Designing a minibinder for a Hoeflea DUF6950 family protein

The target, a DUF6950 family protein from Hoeflea or possibly one domain of it: MSAPVNRAATVSGIVRTARAETYVYGSNDCFFLGLKVIDALNGTSHVKTYSGAYRTLKGAQRALRKRGHTSIVTLYAGLLPQIPWGRARIGDLAVVDVDGVEHVGVHGGQAWMSITESGPVTWPLHMAKAAFKV

The starting binder, 92 residues long: QLYRLLSQLNSEQDKQIREQFEAFGPKEFLEMSEEERIRVVRQYIQSYRLSQAGAFEKLEEEGEEAAAVASEEEEELIRLYARALVALAESQ

Backbone model:
Amino acid sequence: MSAPVNRAATVSGIVRTARAETYVYGSNDCFFLGLKVIDALNGTSHVKTYSGAYRTLKGAQRALRKRGHTSIVTLYAGLLPQIPWGRARIGDLAVVDVDGVEHVGVHGGQAWMSITESGPVTWPLHMAKAAFKV
Amino acid sequence: QLYRLLSQLNSEQDKQIREQFEAFGPKEFLEMSEEERIRVVRQYIQSYRLSQAGAFEKLEEEGEEAAAVASEEEEELIRLYARALVALAESQ
Repeated sequence: MSAPVNRAATVSGIVRTARAETYVYGSNDCFFLGLKVIDALNGTSHVKTYSGAYRTLKGAQRALRKRGHTSIVTLYAGLLPQIPWGRARIGDLAVVDVDGVEHVGVHGGQAWMSITESGPVTWPLHMAKAAFKV
Repeated sequence: QLYRLLSQLNSEQDKQIREQFEAFGPKEFLEMSEEERIRVVRQYIQSYRLSQAGAFEKLEEEGEEAAAVASEEEEELIRLYARALVALAESQ
């Protein structure tokens, strides 16, 4: 008899795996981190939809525009309910703007957790420009 | 009077929290349980406190648990703040 996999354990495992792997645009980056969380919690296939869509930052921006979006915020608003960041809980997502570049973070309980080319990163919750319920 | 309680955060952080509260819609805040309101308010306050203390960076580097373990005094402040926001929402 095994305990059911819970939300916190699922989210923690996804973040830990992403942080242990090499950062690669278009497969192991902050955007795909967010898609993996959505897919795991909601049973969707967004990772597959975006697989192979880009290999660079410029490619990512171009892929976003090809889908009718200039921002990750509007893309996520089409997939998920938008919430104030204060209502977010483990597994919910944020878009954070750092030096003019949008990033995706995953709520880890006290902070947004993410990955960058330079390694693992956390951001204070109030840095979210938008938050989304998964 | 209620705004005095809100001023216990620094003014820039207060402004951001008030903007998030207004974006909530006061009805949604009133419809939460008291426990959920406290959770939301704790999250607002502790995010700024941890950021101000640099705890996010330290937690990551040292692996220390920089958990925002609130003192009893801080927990009472959080409860009071949540009740002040309820009073503000009801005045709308």

The site on the target includes a helical stretch bearing W85, G86 and R87, strands bearing H107, T122 and W123, nearby loops, and the pair L125 and H126. The binder meets it mainly through helix 3, with help from helices 1 and 2 and from its loops. All structures and binding effects here are computed rather than measured, so they may be mistaken. Each trial alters the best design so far, called the parent, and substitution positions always refer to the binder.

What does R to S at position 39, in helix 3, do? It is predicted to be very harmful. The parent's arginine hydrogen-bonds to the backbone of target R87 and A88, which serine is probably too short to reach. The variant has no reliable placement on the target and is dropped.

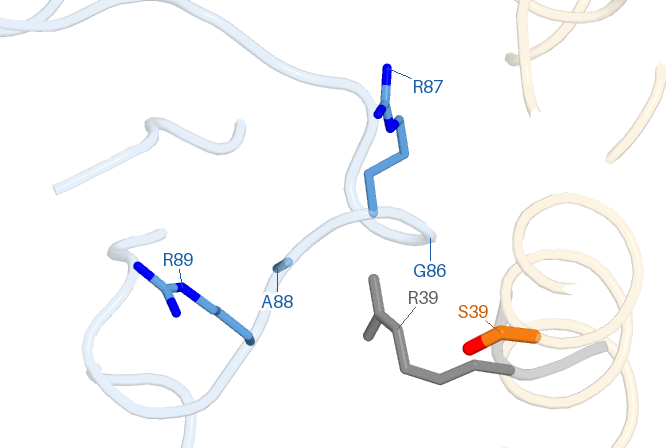
R to S at position 39, near target G86 to R89; close-ups show the old side chain gray, the new one orange and target residues blue. Only one of the repeated predictions is pictured each time, with dashes for its possible hydrogen bonds; the text follows the consensus of the predictions, so the two can differ.

What happens with Q to R at position 16, in helix 1, and E to K at position 36, in helix 3? The variant is expected to be a much weaker binder. Neither original residue holds a steady contact, so lost contacts do not explain why its position becomes uncertain. Adding positive charge near an arginine-bearing surface may be unfavorable.

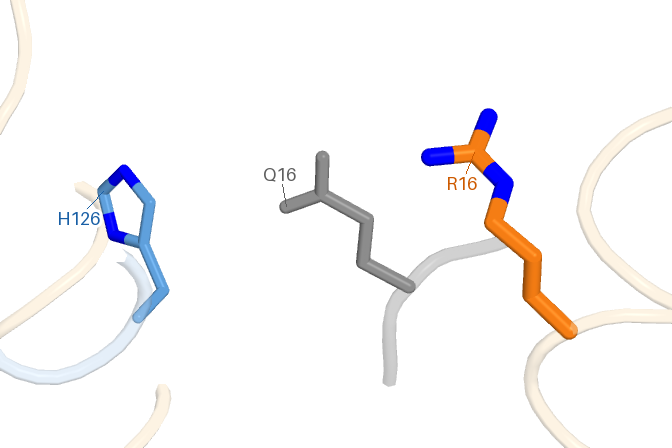
Q to R at position 16, overlaid on the parent's pose, with target H126.

How does Q to M at position 20, in helix 1, fare? It is predicted to weaken binding greatly. Glutamine rests against target W85, whereas with methionine no clear arrangement emerges. The two are similar in length, so the polar amide may be what counts.

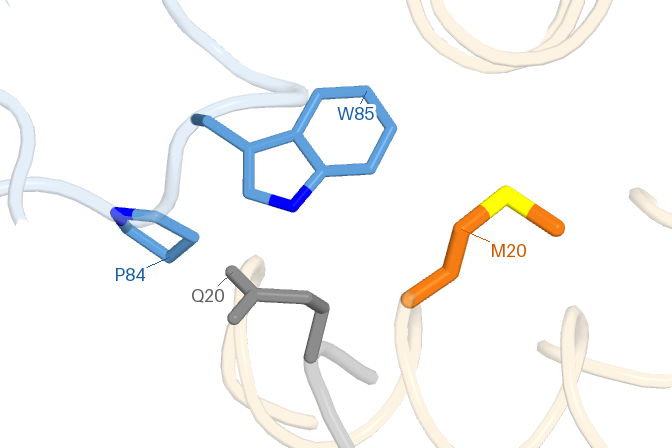
Q to M at position 20, overlaid on the parent's pose, with target P84 and W85.

What about R to D at position 39 with F to H at position 56, in the loop after helix 3? This is a poorer predicted binder. Aspartate only grazes target G86, giving up arginine's backbone hydrogen bonds. Histidine touches target T122, while phenylalanine covered A111, W123 and P124. Binder F24 also trades target R87 for I83. Either substitution could be responsible.

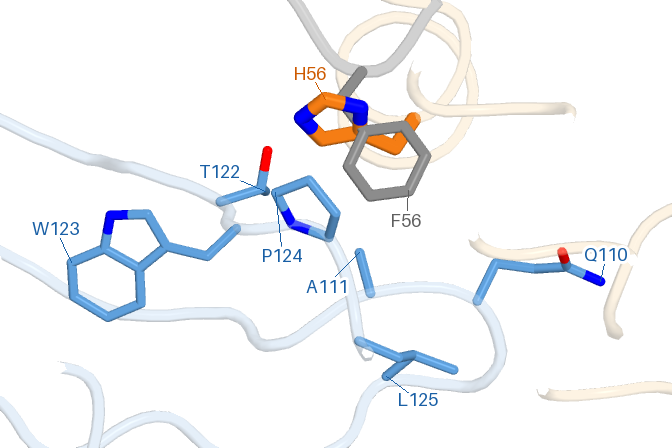
F to H at position 56, with target Q110, A111 and T122 to L125.

What is the effect of S to N at position 47, in helix 3? It is expected to reduce affinity sharply. Serine lies against target W85 and hydrogen-bonds to H126 and the backbone of L125 and H126. The variant finds no dependable fit, suggesting that this snug polar spot lacks room for an amide.

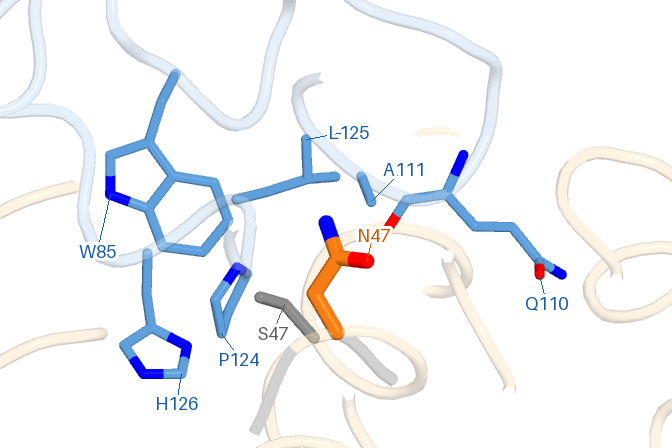
S to N at position 47, overlaid on the parent's pose, with target W85, L125 and H126.

What follows from V to H at position 40, in helix 3, with A to L at position 67, in helix 4? The pair is predicted to be very harmful. Valine sits against target G86 and R87, and alanine just brushes target Q110. Both replacements are larger, so crowding at either could explain why the complex becomes ill-defined.

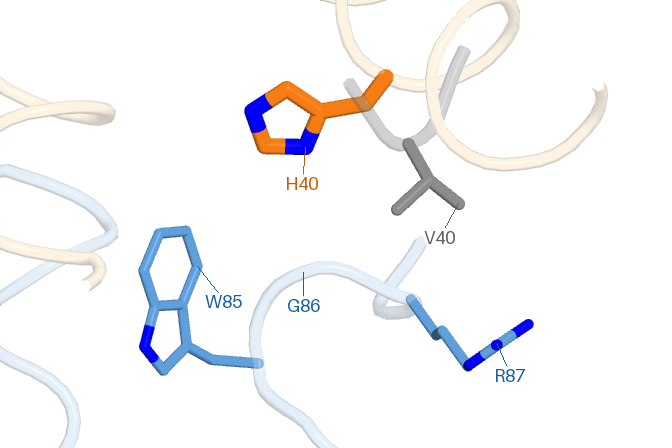
V to H at position 40, with target W85, G86 and R87.

How does E to W at position 36 turn out? A much weaker binder is expected. The glutamate has no steady contact here, yet the tryptophan variant cannot be placed with confidence. An acid may suit the neighborhood of target R87 and R89 better than a bulky ring does.

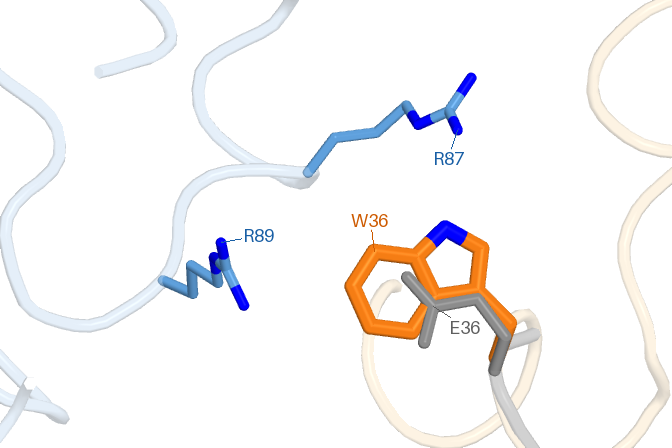
E to W at position 36, with target R87 and R89.

And Q to V at position 20 with M to Q at position 32, in the loop before helix 3? Together they are predicted to weaken binding severely. In the parent these residues lean on target W85 and R87 respectively, and the variant has no settled position. Losing the amide may matter again, but the methionine's share is unknown.

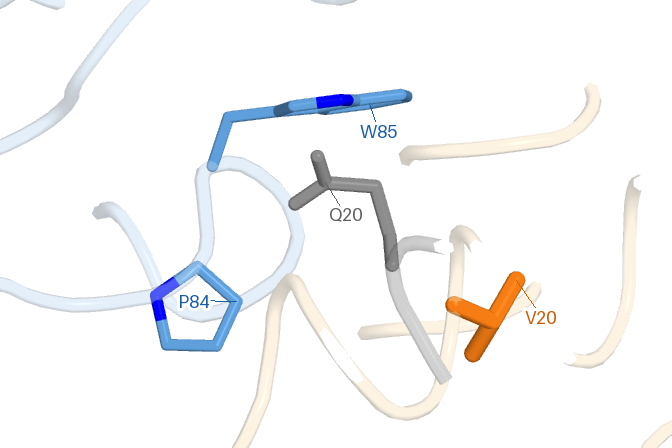
Q to V at position 20, overlaid on the parent's pose, with target P84 and W85.

What comes of Q to F at position 16 with F to Y at position 56? The result is expected to be a much stronger binder. Phenylalanine meets target H126, where glutamine had no steady partner. Tyrosine keeps target W123 and P124 and exchanges A111 for T122. Elsewhere, binder R39 settles against target R87, binder Y44 leaves target G86, and binder Y48 leaves target W85 and H126. Aromatic rings plausibly suit these ring-rich surfaces, though neither substitution can be credited alone. Both enter the new parent.

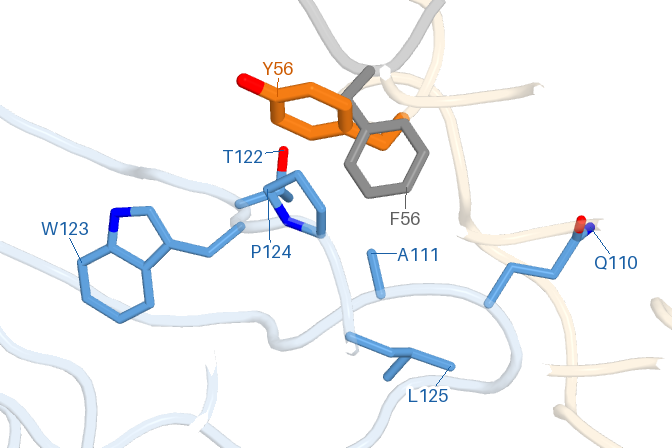
F to Y at position 56, with target Q110, A111 and T122 to L125.

What do R to Q at position 39 and Q to M at position 43, both in helix 3, do? They are expected to reduce affinity greatly. The parent's R39 hydrogen-bonds to the target backbone at R87 and A88, and its Q43 to target H107 and the backbone at G86 and A88. Methionine cannot replace those amide bonds, which may be one reason the variant lacks a credible binding position.

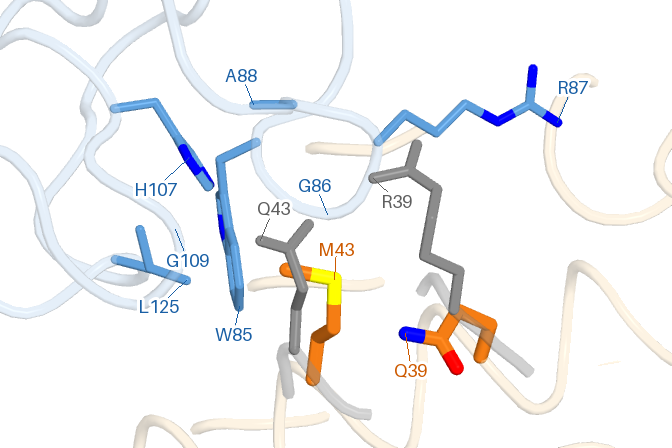
Q to M at position 43 and R to Q at position 39, with target W85 to A88 and H107.

How does S to D at position 47 compare? It gives a far poorer predicted binder. As with asparagine, no convincing complex replaces serine's hydrogen bonds to target L125 and H126. Both replacements are larger, pointing to size, and aspartate also lacks a hydroxyl to donate a bond.

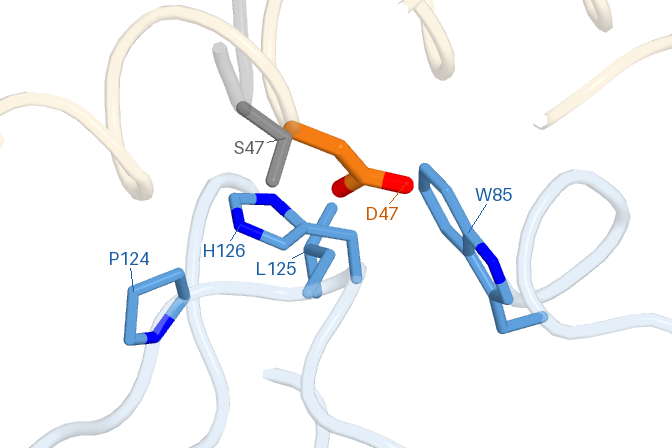
S to D at position 47, overlaid on the parent's pose, with target W85 and P124 to H126.

What does E to L at position 62, in helix 4, bring? It is predicted to be harmless, with about the same affinity. Glutamate has no steady contact, while leucine reaches target S12, V15, G108 and M113, and binder R39 moves away from the like charge of target R89. The contacts do not explain the lack of gain. The parent stays.

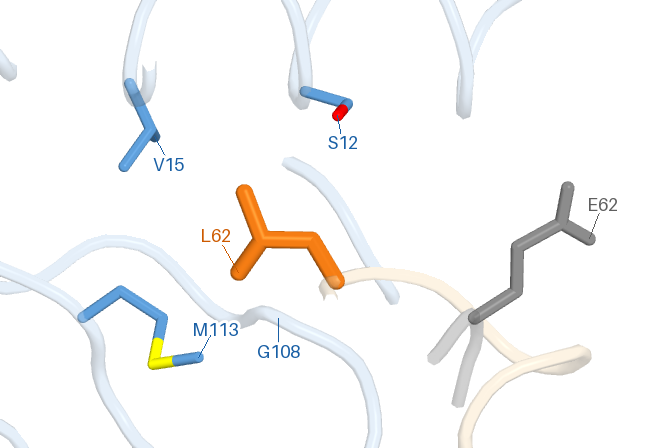
E to L at position 62, with the parent overlaid on the new pose, beside target S12, V15, G108 and M113.

What about L to N at position 59, in the loop before helix 4? This is predicted to be very harmful. Leucine makes only glancing contact with target A111, too little to explain why the variant's placement is so uncertain. Its nonpolar side chain may help shape the binder's own loop.

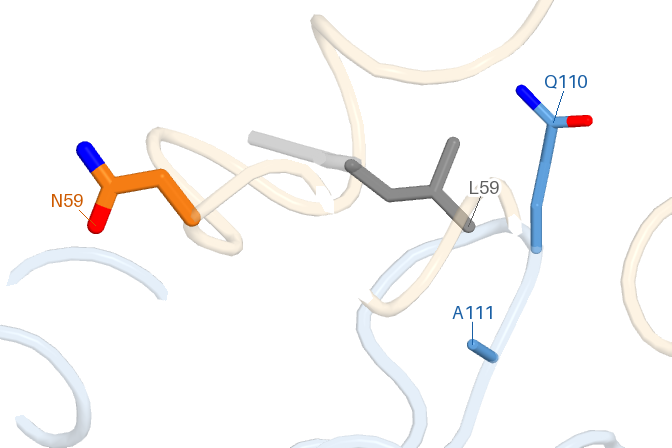
L to N at position 59, overlaid on the parent's pose, with target Q110 and A111.

How do E to D at position 36 and L to I at position 50, both in helix 3, fare? The variant is expected to be a far weaker binder. In this parent, glutamate forms salt bridges with target R87 and R89, and leucine lies against target Q110. The variant has no well-defined fit. Aspartate's shorter reach or isoleucine's branching near the backbone could be the cause.

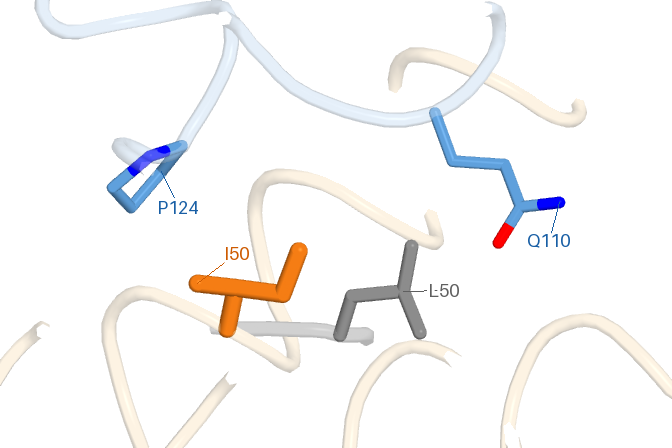
L to I at position 50, with target Q110 and P124.

What happens with Q to M at position 20 plus V to R at position 40? Binding is predicted to weaken greatly. Glutamine now hydrogen-bonds to target W85, valine fits against target G86 and R87, and the variant cannot be positioned reliably. Methionine alone was already unfavorable in the starting design, so arginine's effect remains unclear.

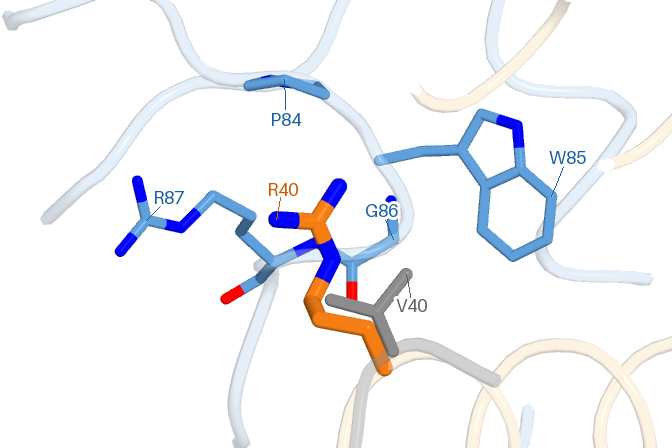
V to R at position 40, overlaid on the parent's pose, with target P84 to R87.

What is the effect of E to M at position 57, in the loop after helix 3? It is expected to reduce affinity. Neither side chain holds a steady contact, but the binder shifts, and its L50 moves from target Q110 to P124. The effect appears to be indirect.

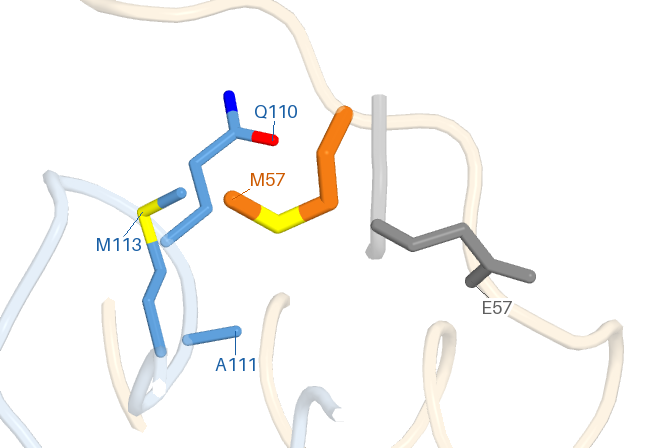
E to M at position 57, with the parent overlaid on the new pose, beside target Q110, A111 and M113.

What follows from Q to N at position 43 with Q to R at position 46, both in helix 3? The pair is predicted to strengthen binding. Asparagine keeps the hydrogen bonds to target H107 and the backbone of G86 and A88, stays against L125, and adds close contact with W85 and G86. Arginine lies along target Q110, which glutamine only skimmed, and binder L50 gains target P124. Binder R39 loses its backbone hydrogen bonds, so these are evidently dispensable here, and it also moves clear of target R89. A shorter amide may seat the helix more closely, but the two effects cannot be separated. Both substitutions are carried forward.

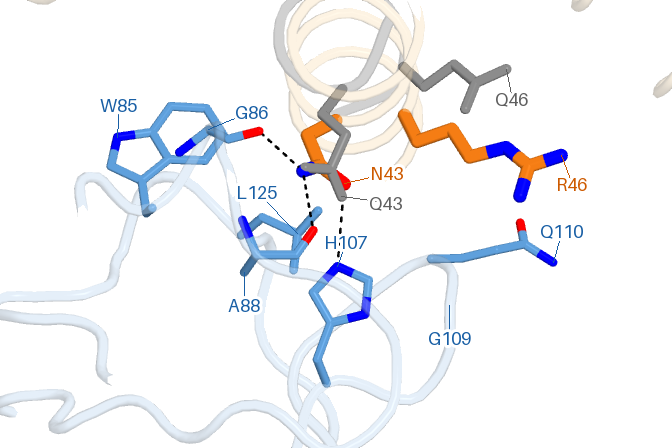
Q to N at position 43 and Q to R at position 46, with target W85, G86, A88, H107, Q110 and L125.

How do F to K at position 24, in helix 1, and E to S at position 36 turn out? They make a much poorer predicted binder. Phenylalanine covers target P84 and R87, and glutamate pairs with that same arginine. Removing an acid while adding a lysine probably disfavors this positive patch, and no trustworthy arrangement results.

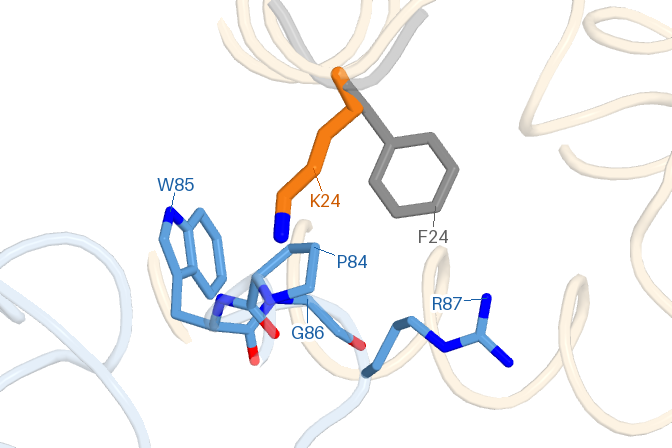
F to K at position 24, overlaid on the parent's pose, with target P84 to R87.

What does E to I at position 64, in helix 4, do? It is expected to enhance affinity. Glutamate has no steady contact, but isoleucine nestles among target A8, V11, S12, V15, I90, G108 and M113. Binder Y56 regains target W123 and P124, and binder L50 shifts from target P124 to Q110. A branched nonpolar side chain plausibly suits this largely hydrophobic patch, which it covers more fully than leucine did from position 62. The substitution is kept.

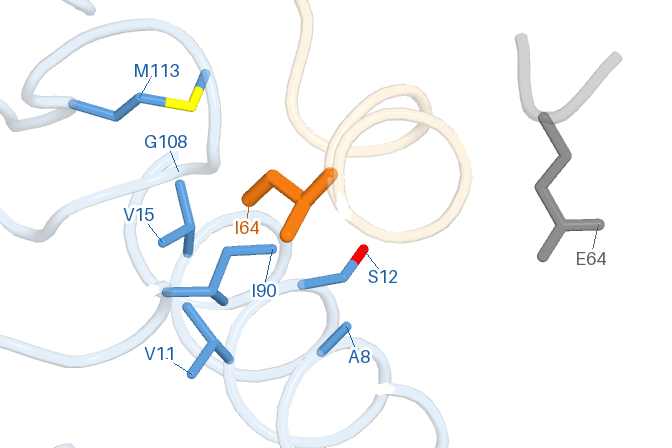
E to I at position 64, with the parent overlaid on the new pose, beside target A8, V11, V15, I90 and M113.

The best design overall carries F16, N43, R46, Y56 and I64. It has a confidently modelled interface and is expected to be a much stronger binder than the start.

Its sequence: QLYRLLSQLNSEQDKFIREQFEAFGPKEFLEMSEEERIRVVRNYIRSYRLSQAGAYEKLEEEGIEAAAVASEEEEELIRLYARALVALAESQ

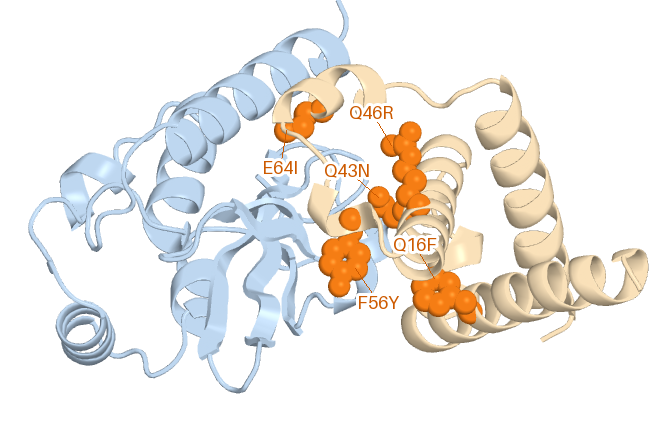
The final complex, with the target pale blue, the binder pale orange and side chains that differ from the start as orange spheres.

For this target, the predictions favor a binder with compact polar residues at the center of helix 3. An amide at position 43 bonds to target H107 and the backbone of G86 and A88, and serine at 47 fits against target L125 and H126. Nearby, they favor glutamine at 20 against target W85, valine at 40 against G86, and arginine at 46 and leucine at 50 along Q110. Around target R87 and R89, the preferred binder residues are glutamate at 36, phenylalanine at 24 and arginine at 39, with binder E28 supplying another salt bridge.

Farther out, the predictions favor aromatics at 16 and 56, tested as a pair, facing target H126 and T122 to P124. They also favor keeping leucine at 59 and placing isoleucine at 64 in the hydrophobic patch around target V11, V15, I90 and M113.

They argue against enlarging position 47, removing the amide at 20 or replacing the glutamate at 36. Shorter residues at 39 also fare poorly, as do bulkier ones at 40 and added positive charge near target R87, although those last two appear only in paired substitutions.